Reshaping a minibinder against a bacterial phosphatase domain

The target is a Chloroflexota protein containing a phosphotyrosine protein phosphatase I domain. Its binding site combines a helix bearing two adjacent tyrosines with nearby loops and the start of another helix.

Target sequence: MACYPGTCLPFVTCYDPNGGSTFMANILIVCTANICRSPVAEAILRDRLSNQGLDGWQVGSAGTWASAGQLASYYSVEIMAEQDLDITGHTSKPVDDKLLGESDLILCMELGHVEALKTEFPQYTSRIYPLSEMTGQLYSIHDPYGEPRPAYEKMVAELTQLIEDGLPRIIKLARNNEEKRLDGKGD

Starting minibinder, 90 residues: MELAELLAEREGRFLLGRGDRYTYLRVSPDELRAYIFERSRPPESEEEVESEAGEVIVFEDREELVRFLEWLRLIRFISDEVFERLLEAL

The two are predicted to dock like this:
Amino acid sequence: MACYPGTCLPFVTCYDPNGGSTFMANILIVCTANICRSPVAEAILRDRLSNQGLDGWQVGSAGTWASAGQLASYYSVEIMAEQDLDITGHTSKPVDDKLLGESDLILCMELGHVEALKTEFPQYTSRIYPLSEMTGQLYSIHDPYGEPRPAYEKMVAELTQLIEDGLPRIIKLARNNEEKRLDGKGD
Amino acid sequence: MELAELLAEREGRFLLGRGDRYTYLRVSPDELRAYIFERSRPPESEEEVESEAGEVIVFEDREELVRFLEWLRLIRFISDEVFERLLEAL
């Protein structure tokens, strides 16, 4: 299997001698608790990036008020499994300076998450966006926590549409920021 | 891995547990909920359940609650015996 479109060689290393510069962009998805929304968005984005041949890109998620080690919500797991995406391996973690610093693009579920992160970590401001802005919109994605299954279904459908429609901009921003990081020009 | 046991039961309240995980079920005409704890000690009061659960699951109806119990059996959190006891008690 080749790492690039149009080549089919079964090598561990691809034909890219630059060693994954554009293959290694890091995207972090942020919500509050890291159990309902951001694990779903993480899995969808990872899947859609893989469909674009960007398997080497890393997608993770974290929460602004998360405890470490919690599994994804029951309904999130159930609905994602119905779409053939397995998030049973997810464990929650809090946002911190290390995660943000390693990330080329940071996508938040809520406008308030964006403002909170920019306030606490102003050095990463240029990397932080609400997910909705990837489609030219500006709104917060509703937290279904504590609601019955239909609220989770709505959340999954909304995240799917935003990520699919916003994927070109997500890729462009993450790639541009990875290039800046690798060139040593940092924010 | 030790399977969870039915540790306590009273009037639509059920506590399932093993040493590092607890599930508290609350079943009444007005409420169908499960509260999940990932910790080494059980919740000891309704106030603790409300304030310290790591997850709350709200079920629309009894069939959804039964599907959740089947899931607990599928992932080997509870045994067939505990599952059947819960079905009989509900």

The binder's fifth strand, including Glu55 through Val58, runs past target Ser73, Tyr74, Tyr75 and Tyr145, while its second helix sets Phe68 and Trp71 against Tyr74. Each variant is compared with the incumbent, the best design so far. All structures and outcomes come from comparing computed models, not from measurement.

What happens with isoleucine in place of binder Val58 and valine in place of Glu64? The variant ranks far lower. Val58 makes a backbone hydrogen bond to target Tyr75 and rests against Gly146 and Pro148, while Glu64 only grazes Tyr75 and Arg149. The variant cannot be placed reliably, and neither edit can be singled out.

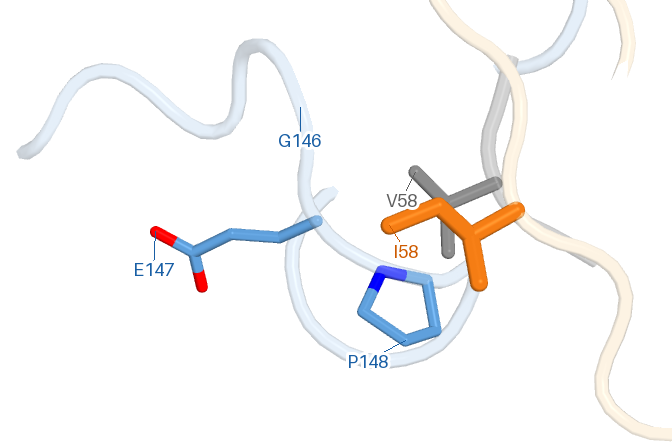
Isoleucine (orange) in place of binder Val58 (gray), with target Gly146, Glu147 and Pro148 (blue). Each close-up shows one of several predicted models, with close polar atoms joined by dashes; a bond that most other predictions lack is treated as absent in the text.

How does tyrosine fare in place of Phe59, on the binder's fifth strand? It is predicted to be strongly deleterious. Phe59 scarcely meets target Tyr75, yet an added hydroxyl leaves no dependable binding mode, perhaps because it disturbs the binder's own packing.

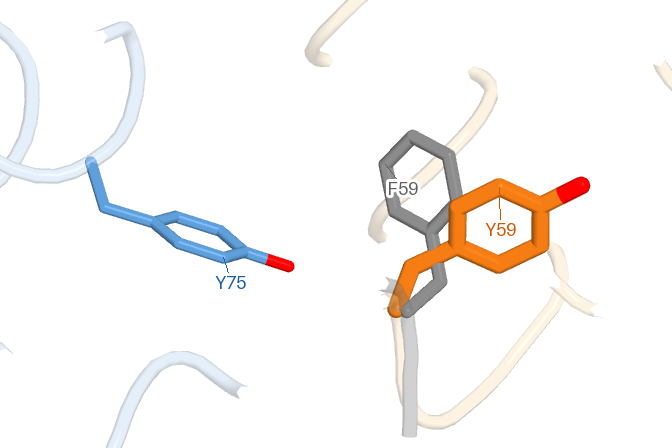
Tyrosine in place of binder Phe59, with target Tyr75.

And tryptophan in place of the same Phe59? This is expected to be a much weaker binder. Its placement is uncertain too, suggesting that the position has little room for anything beyond a plain phenyl ring.

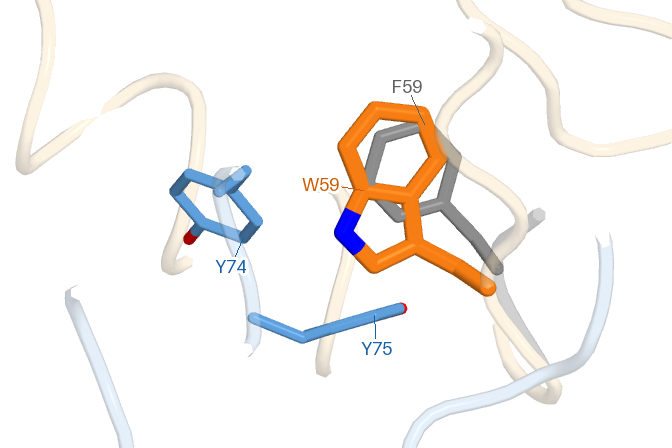
Tryptophan in place of binder Phe59, overlaid on the earlier pose, with target Tyr74 and Tyr75.

What about phenylalanine in place of Glu64, on the binder's second helix? The modelled interface deteriorates sharply. A charged side chain at the fringe of target Tyr75 and Arg149 becomes a nonpolar ring, and no clear docking remains.

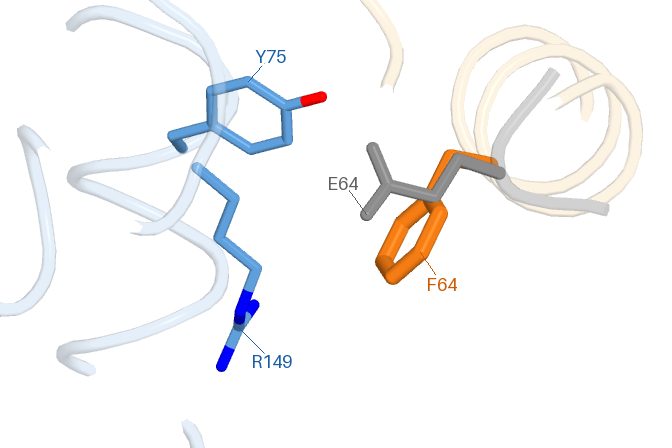
Phenylalanine in place of binder Glu64, with target Tyr75 and Arg149.

What follows from leucine in place of binder Ile57 and histidine in place of Arg67? The pair ranks lower. Ile57 lies against target Tyr74 and Tyr75, and helical Arg67 brushes Tyr74. Leucine generally suits strands less well than isoleucine, but the variant's pose is unreliable and either edit could be responsible.

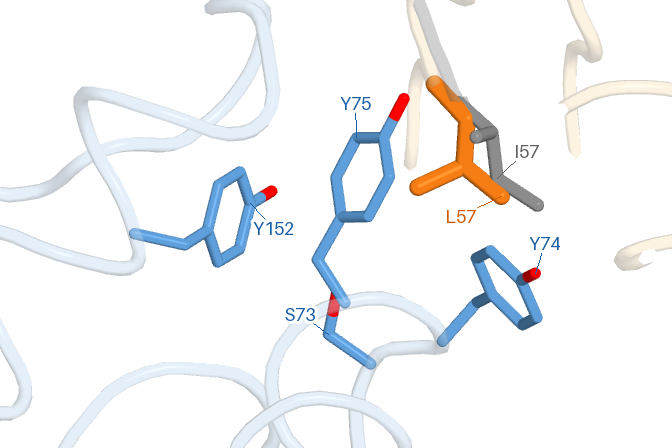
Leucine in place of binder Ile57, with target Ser73, Tyr74, Tyr75 and Tyr152.

How about alanine in place of binder Glu55 and phenylalanine in place of Ile57? Predicted binding is far weaker. Glu55 leans on target Ser73 and hydrogen bonds to the Tyr74 backbone. Alanine's side chain cannot make that bond, and phenylalanine may crowd the tyrosines, though there is no trustworthy pose to check.

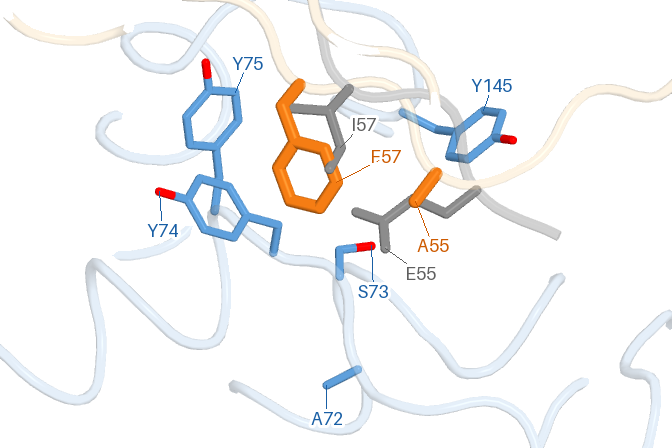
Alanine and phenylalanine in place of binder Glu55 and Ile57, overlaid on the earlier pose, with target Ser73, Tyr74 and Tyr75.

What does tyrosine do in place of binder Glu55? The variant ranks far lower. A bulky ring replaces the carboxylate that bonds to the target's Tyr74 backbone, and the binder's position becomes uncertain.

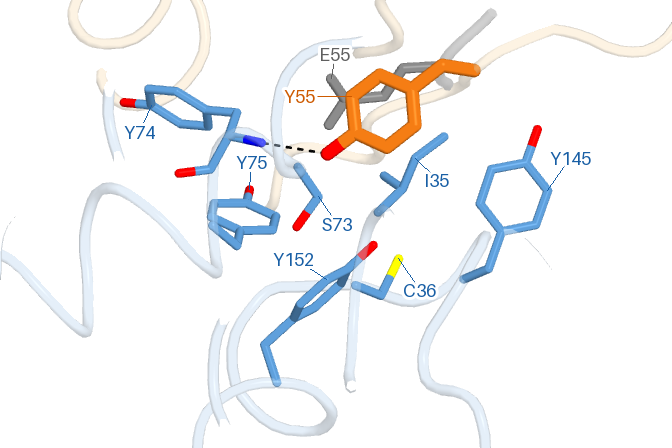
Tyrosine in place of binder Glu55, with target Ile35, Ser73, Tyr74 and Tyr145.

And phenylalanine in place of that Glu55? The edit is predicted to be severely deleterious. Neither ring yields a convincing complex, which suggests that aromatic bulk is no substitute for an acidic group beside target Ser73.

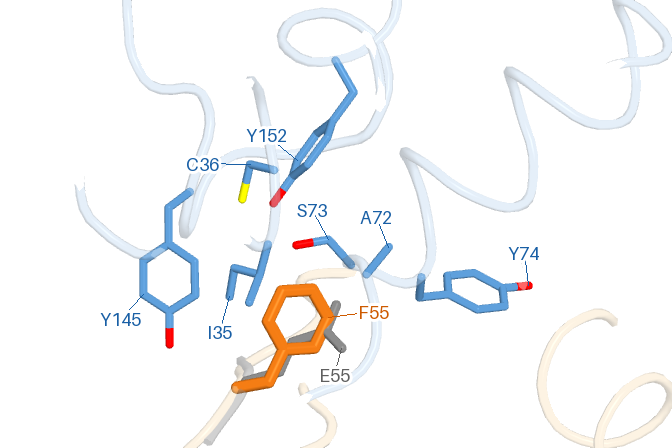
Phenylalanine in place of binder Glu55, overlaid on the earlier pose, with target Ile35, Ser73 and Tyr74.

Where does leucine in place of binder Glu64 land? It ranks lower. The drop is smaller than with phenylalanine, but docking is again unresolved. The surroundings of target Tyr75 and Arg149 may prefer a polar, negative neighbor even where contact is light.

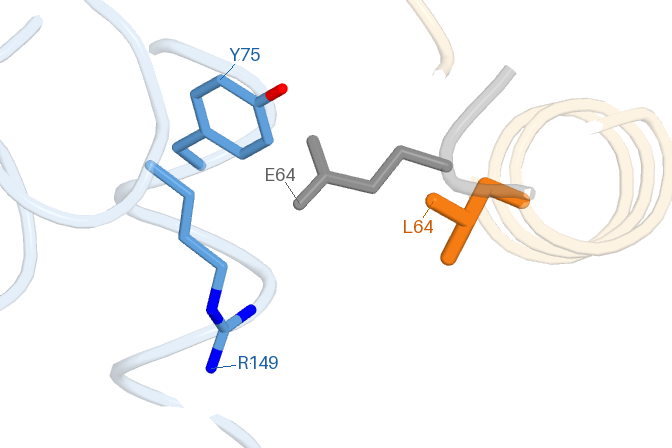
Leucine in place of binder Glu64, with target Tyr75 and Arg149.

What comes of aspartate in place of binder Glu38 and isoleucine in place of Glu55? The modelled interface deteriorates greatly. Glu38, on the fourth strand, only skims target Leu71, whereas Glu55 supplies a hydrogen bond that isoleucine's side chain cannot. That loss is a plausible cause, but the edits are not separated and the new pose is doubtful. The starting design remains the incumbent.

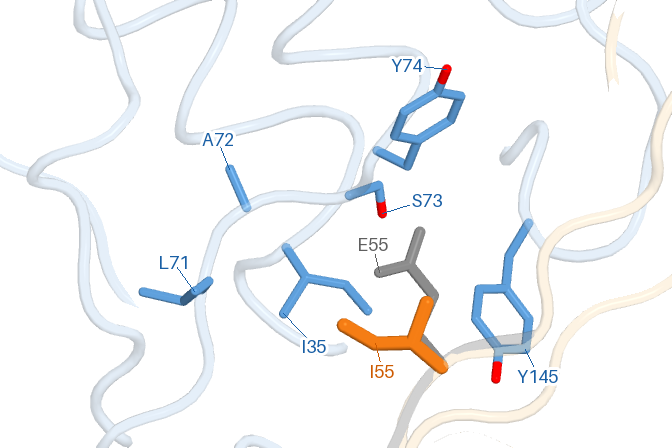
Isoleucine in place of binder Glu55, overlaid on the earlier pose, with target Leu71, Ser73 and Tyr74.

What about valine in place of Gly54, on the binder's fifth strand? This is expected to be a stronger binder, and it becomes the incumbent. Glycine hardly reaches target Ile35, Gln70 and Tyr145, while valine settles against Gln70. Valine also favors strand geometry, so it may steady this segment.

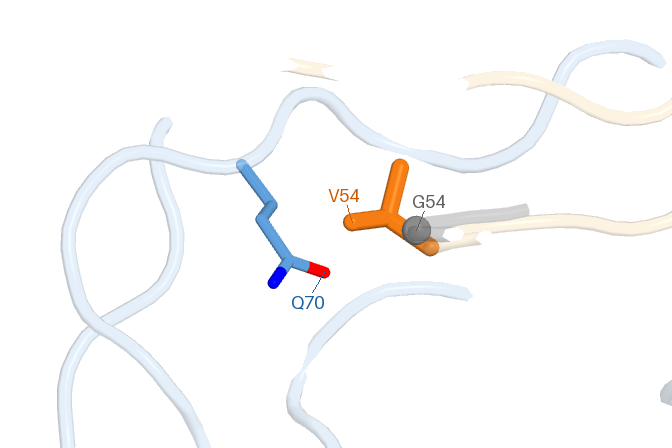
Valine in place of binder Gly54, with target Gln70.

How does leucine fare in place of the new Val54? It ranks lower, so valine stays. Both side chains meet target Gln70, and binder Glu64 even gains a hydrogen bond to target Tyr75 and escapes the like charge of Glu78. These contacts do not explain the decline; leucine's weaker preference for strands might.

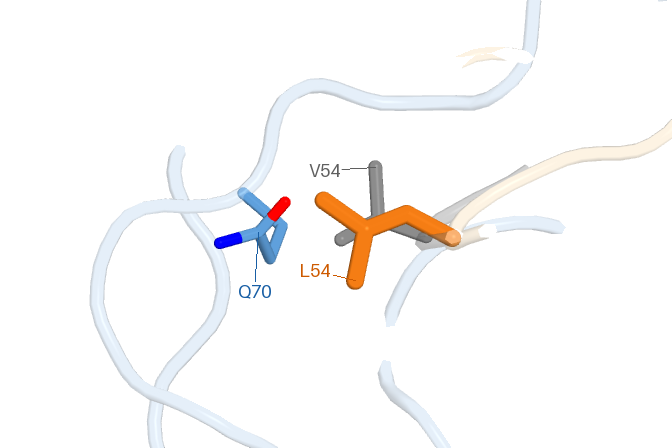
Leucine in place of binder Val54, with target Gln70.

What happens with glutamine in place of binder Glu38 and aspartate in place of Glu55? The modelled interface improves, and both edits carry forward. Gln38 hydrogen bonds to the target's Gly69 backbone and presses on Gln70. The shorter Asp55 keeps the bond to the Tyr74 backbone and adds one to Ser73. Elsewhere, binder Glu64 bonds to target Tyr75 and is no longer close to Glu78, while binder Val56 loses its backbone bond to target Tyr145. This variant alone cannot apportion the credit.

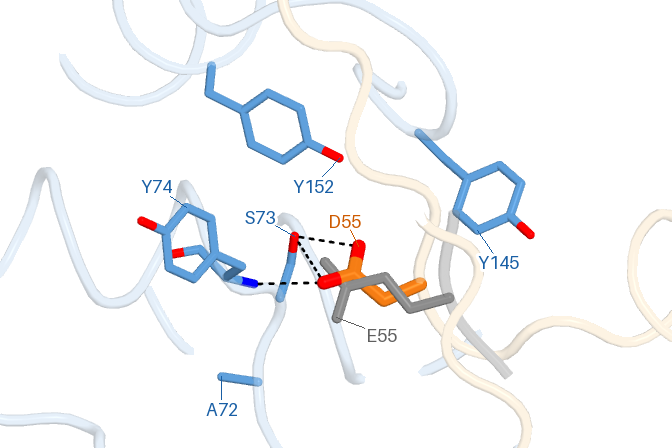
Aspartate in place of binder Glu55, with target Ser73, Tyr74 and Tyr145.

What of tryptophan in place of binder Ile57 and tyrosine in place of Phe68? Together they are predicted to be highly deleterious. Both original residues sit against target Tyr74, and Ile57 also meets Tyr75. Enlarging both may overfill that space, although no reliable pose shows it.

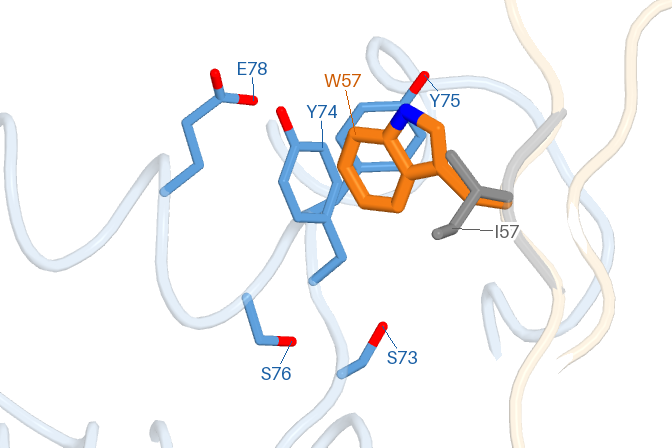
Tryptophan in place of binder Ile57, overlaid on the earlier pose, with target Tyr74, Tyr75 and Glu78.

How about tryptophan in place of binder Phe59 and isoleucine in place of Phe68? The variant ranks far lower. Trp59 stays marginal to target Tyr75 and Ile68 still meets Tyr74, but binder Glu60 loses its contact with target Pro150. Tryptophan alone ranked poorly earlier, so it is a likely contributor, and isoleucine's effect is unknown.

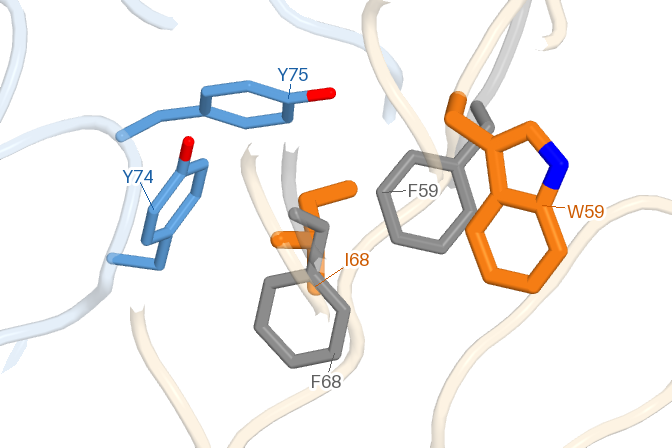
Tryptophan and isoleucine in place of binder Phe59 and Phe68, with target Tyr74 and Tyr75.

What does leucine do in place of binder Gln38? The edit is predicted to be beneficial and joins the incumbent. Leucine gives up the hydrogen bond to the target's Gly69 backbone and nestles against Gly69 and Gln70. Even a polar loop offers carbon surfaces, and covering them may be worth more here than that bond.

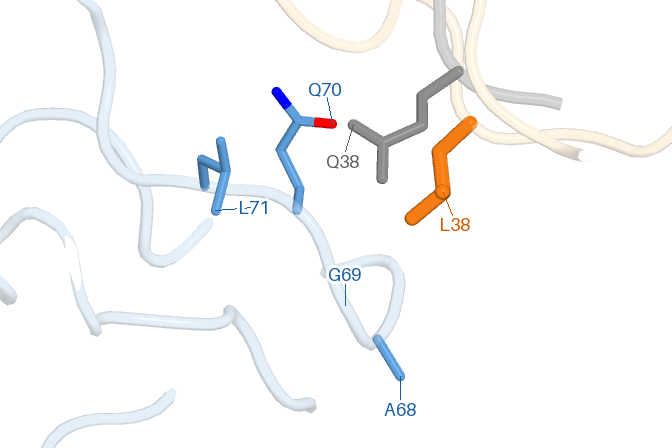
Leucine in place of binder Gln38, with target Ala68, Gly69, Gln70 and Leu71.

And glutamate in place of binder Asp55? The result is expected to be a much weaker binder, so aspartate stays. In this incumbent, Asp55 contacts target Ile35 and Ser73 and hydrogen bonds to Ser73. Glutamate bonds to the Tyr74 backbone instead and loses the Ile35 contact, while binder Arg21 loses its bond to the target's Gly69 backbone. With charge unchanged, side-chain length appears to be decisive.

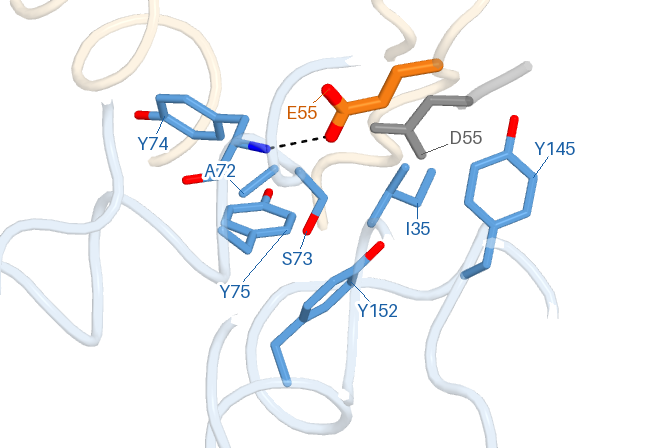
Glutamate in place of binder Asp55, with target Ile35, Ser73 and Tyr74.

The best design carries leucine in place of Glu38, valine in place of Gly54 and aspartate in place of Glu55. It ranks far higher than the start, and its interface is predicted with confidence.

Final sequence: MELAELLAEREGRFLLGRGDRYTYLRVSPDELRAYIFLRSRPPESEEEVESEAVDVIVFEDREELVRFLEWLRLIRFISDEVFERLLEAL

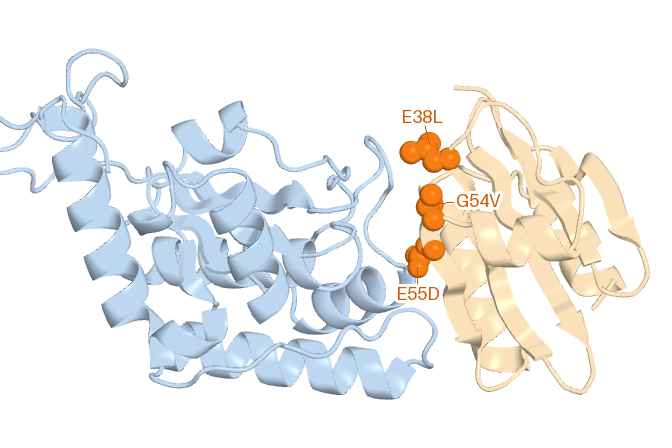
The final complex, with the target pale blue, the binder pale orange and side chains that differ from the start as orange spheres.

The predictions favor a binder that surrounds target Tyr74 with the hydrophobic Ile57, Phe68 and Trp71. Along the fifth strand and following loop, binder Val56 meets target Tyr145, Val58 bonds through its backbone to Tyr75, and Glu60 lies against Pro148 and Pro150. Near target Gly69 and Gln70, they favor leucine at binder position 38 and valine at 54, while position 55 calls for a short acid that can bond to Ser73. Polar links complete the modelled interface: binder Arg21 to the target's Gly69 backbone, Glu64 to Tyr75, and Arg67 in a salt bridge with Glu78.

They disfavor aromatic rings or the longer acid at binder position 55, nonpolar replacements at 64, leucine over valine at 54, and larger rings at 59, even though that residue hardly meets the target. Changes at 57, 58, 67 and 68 also ranked lower, but only in paired edits, so the case for preserving each is less certain.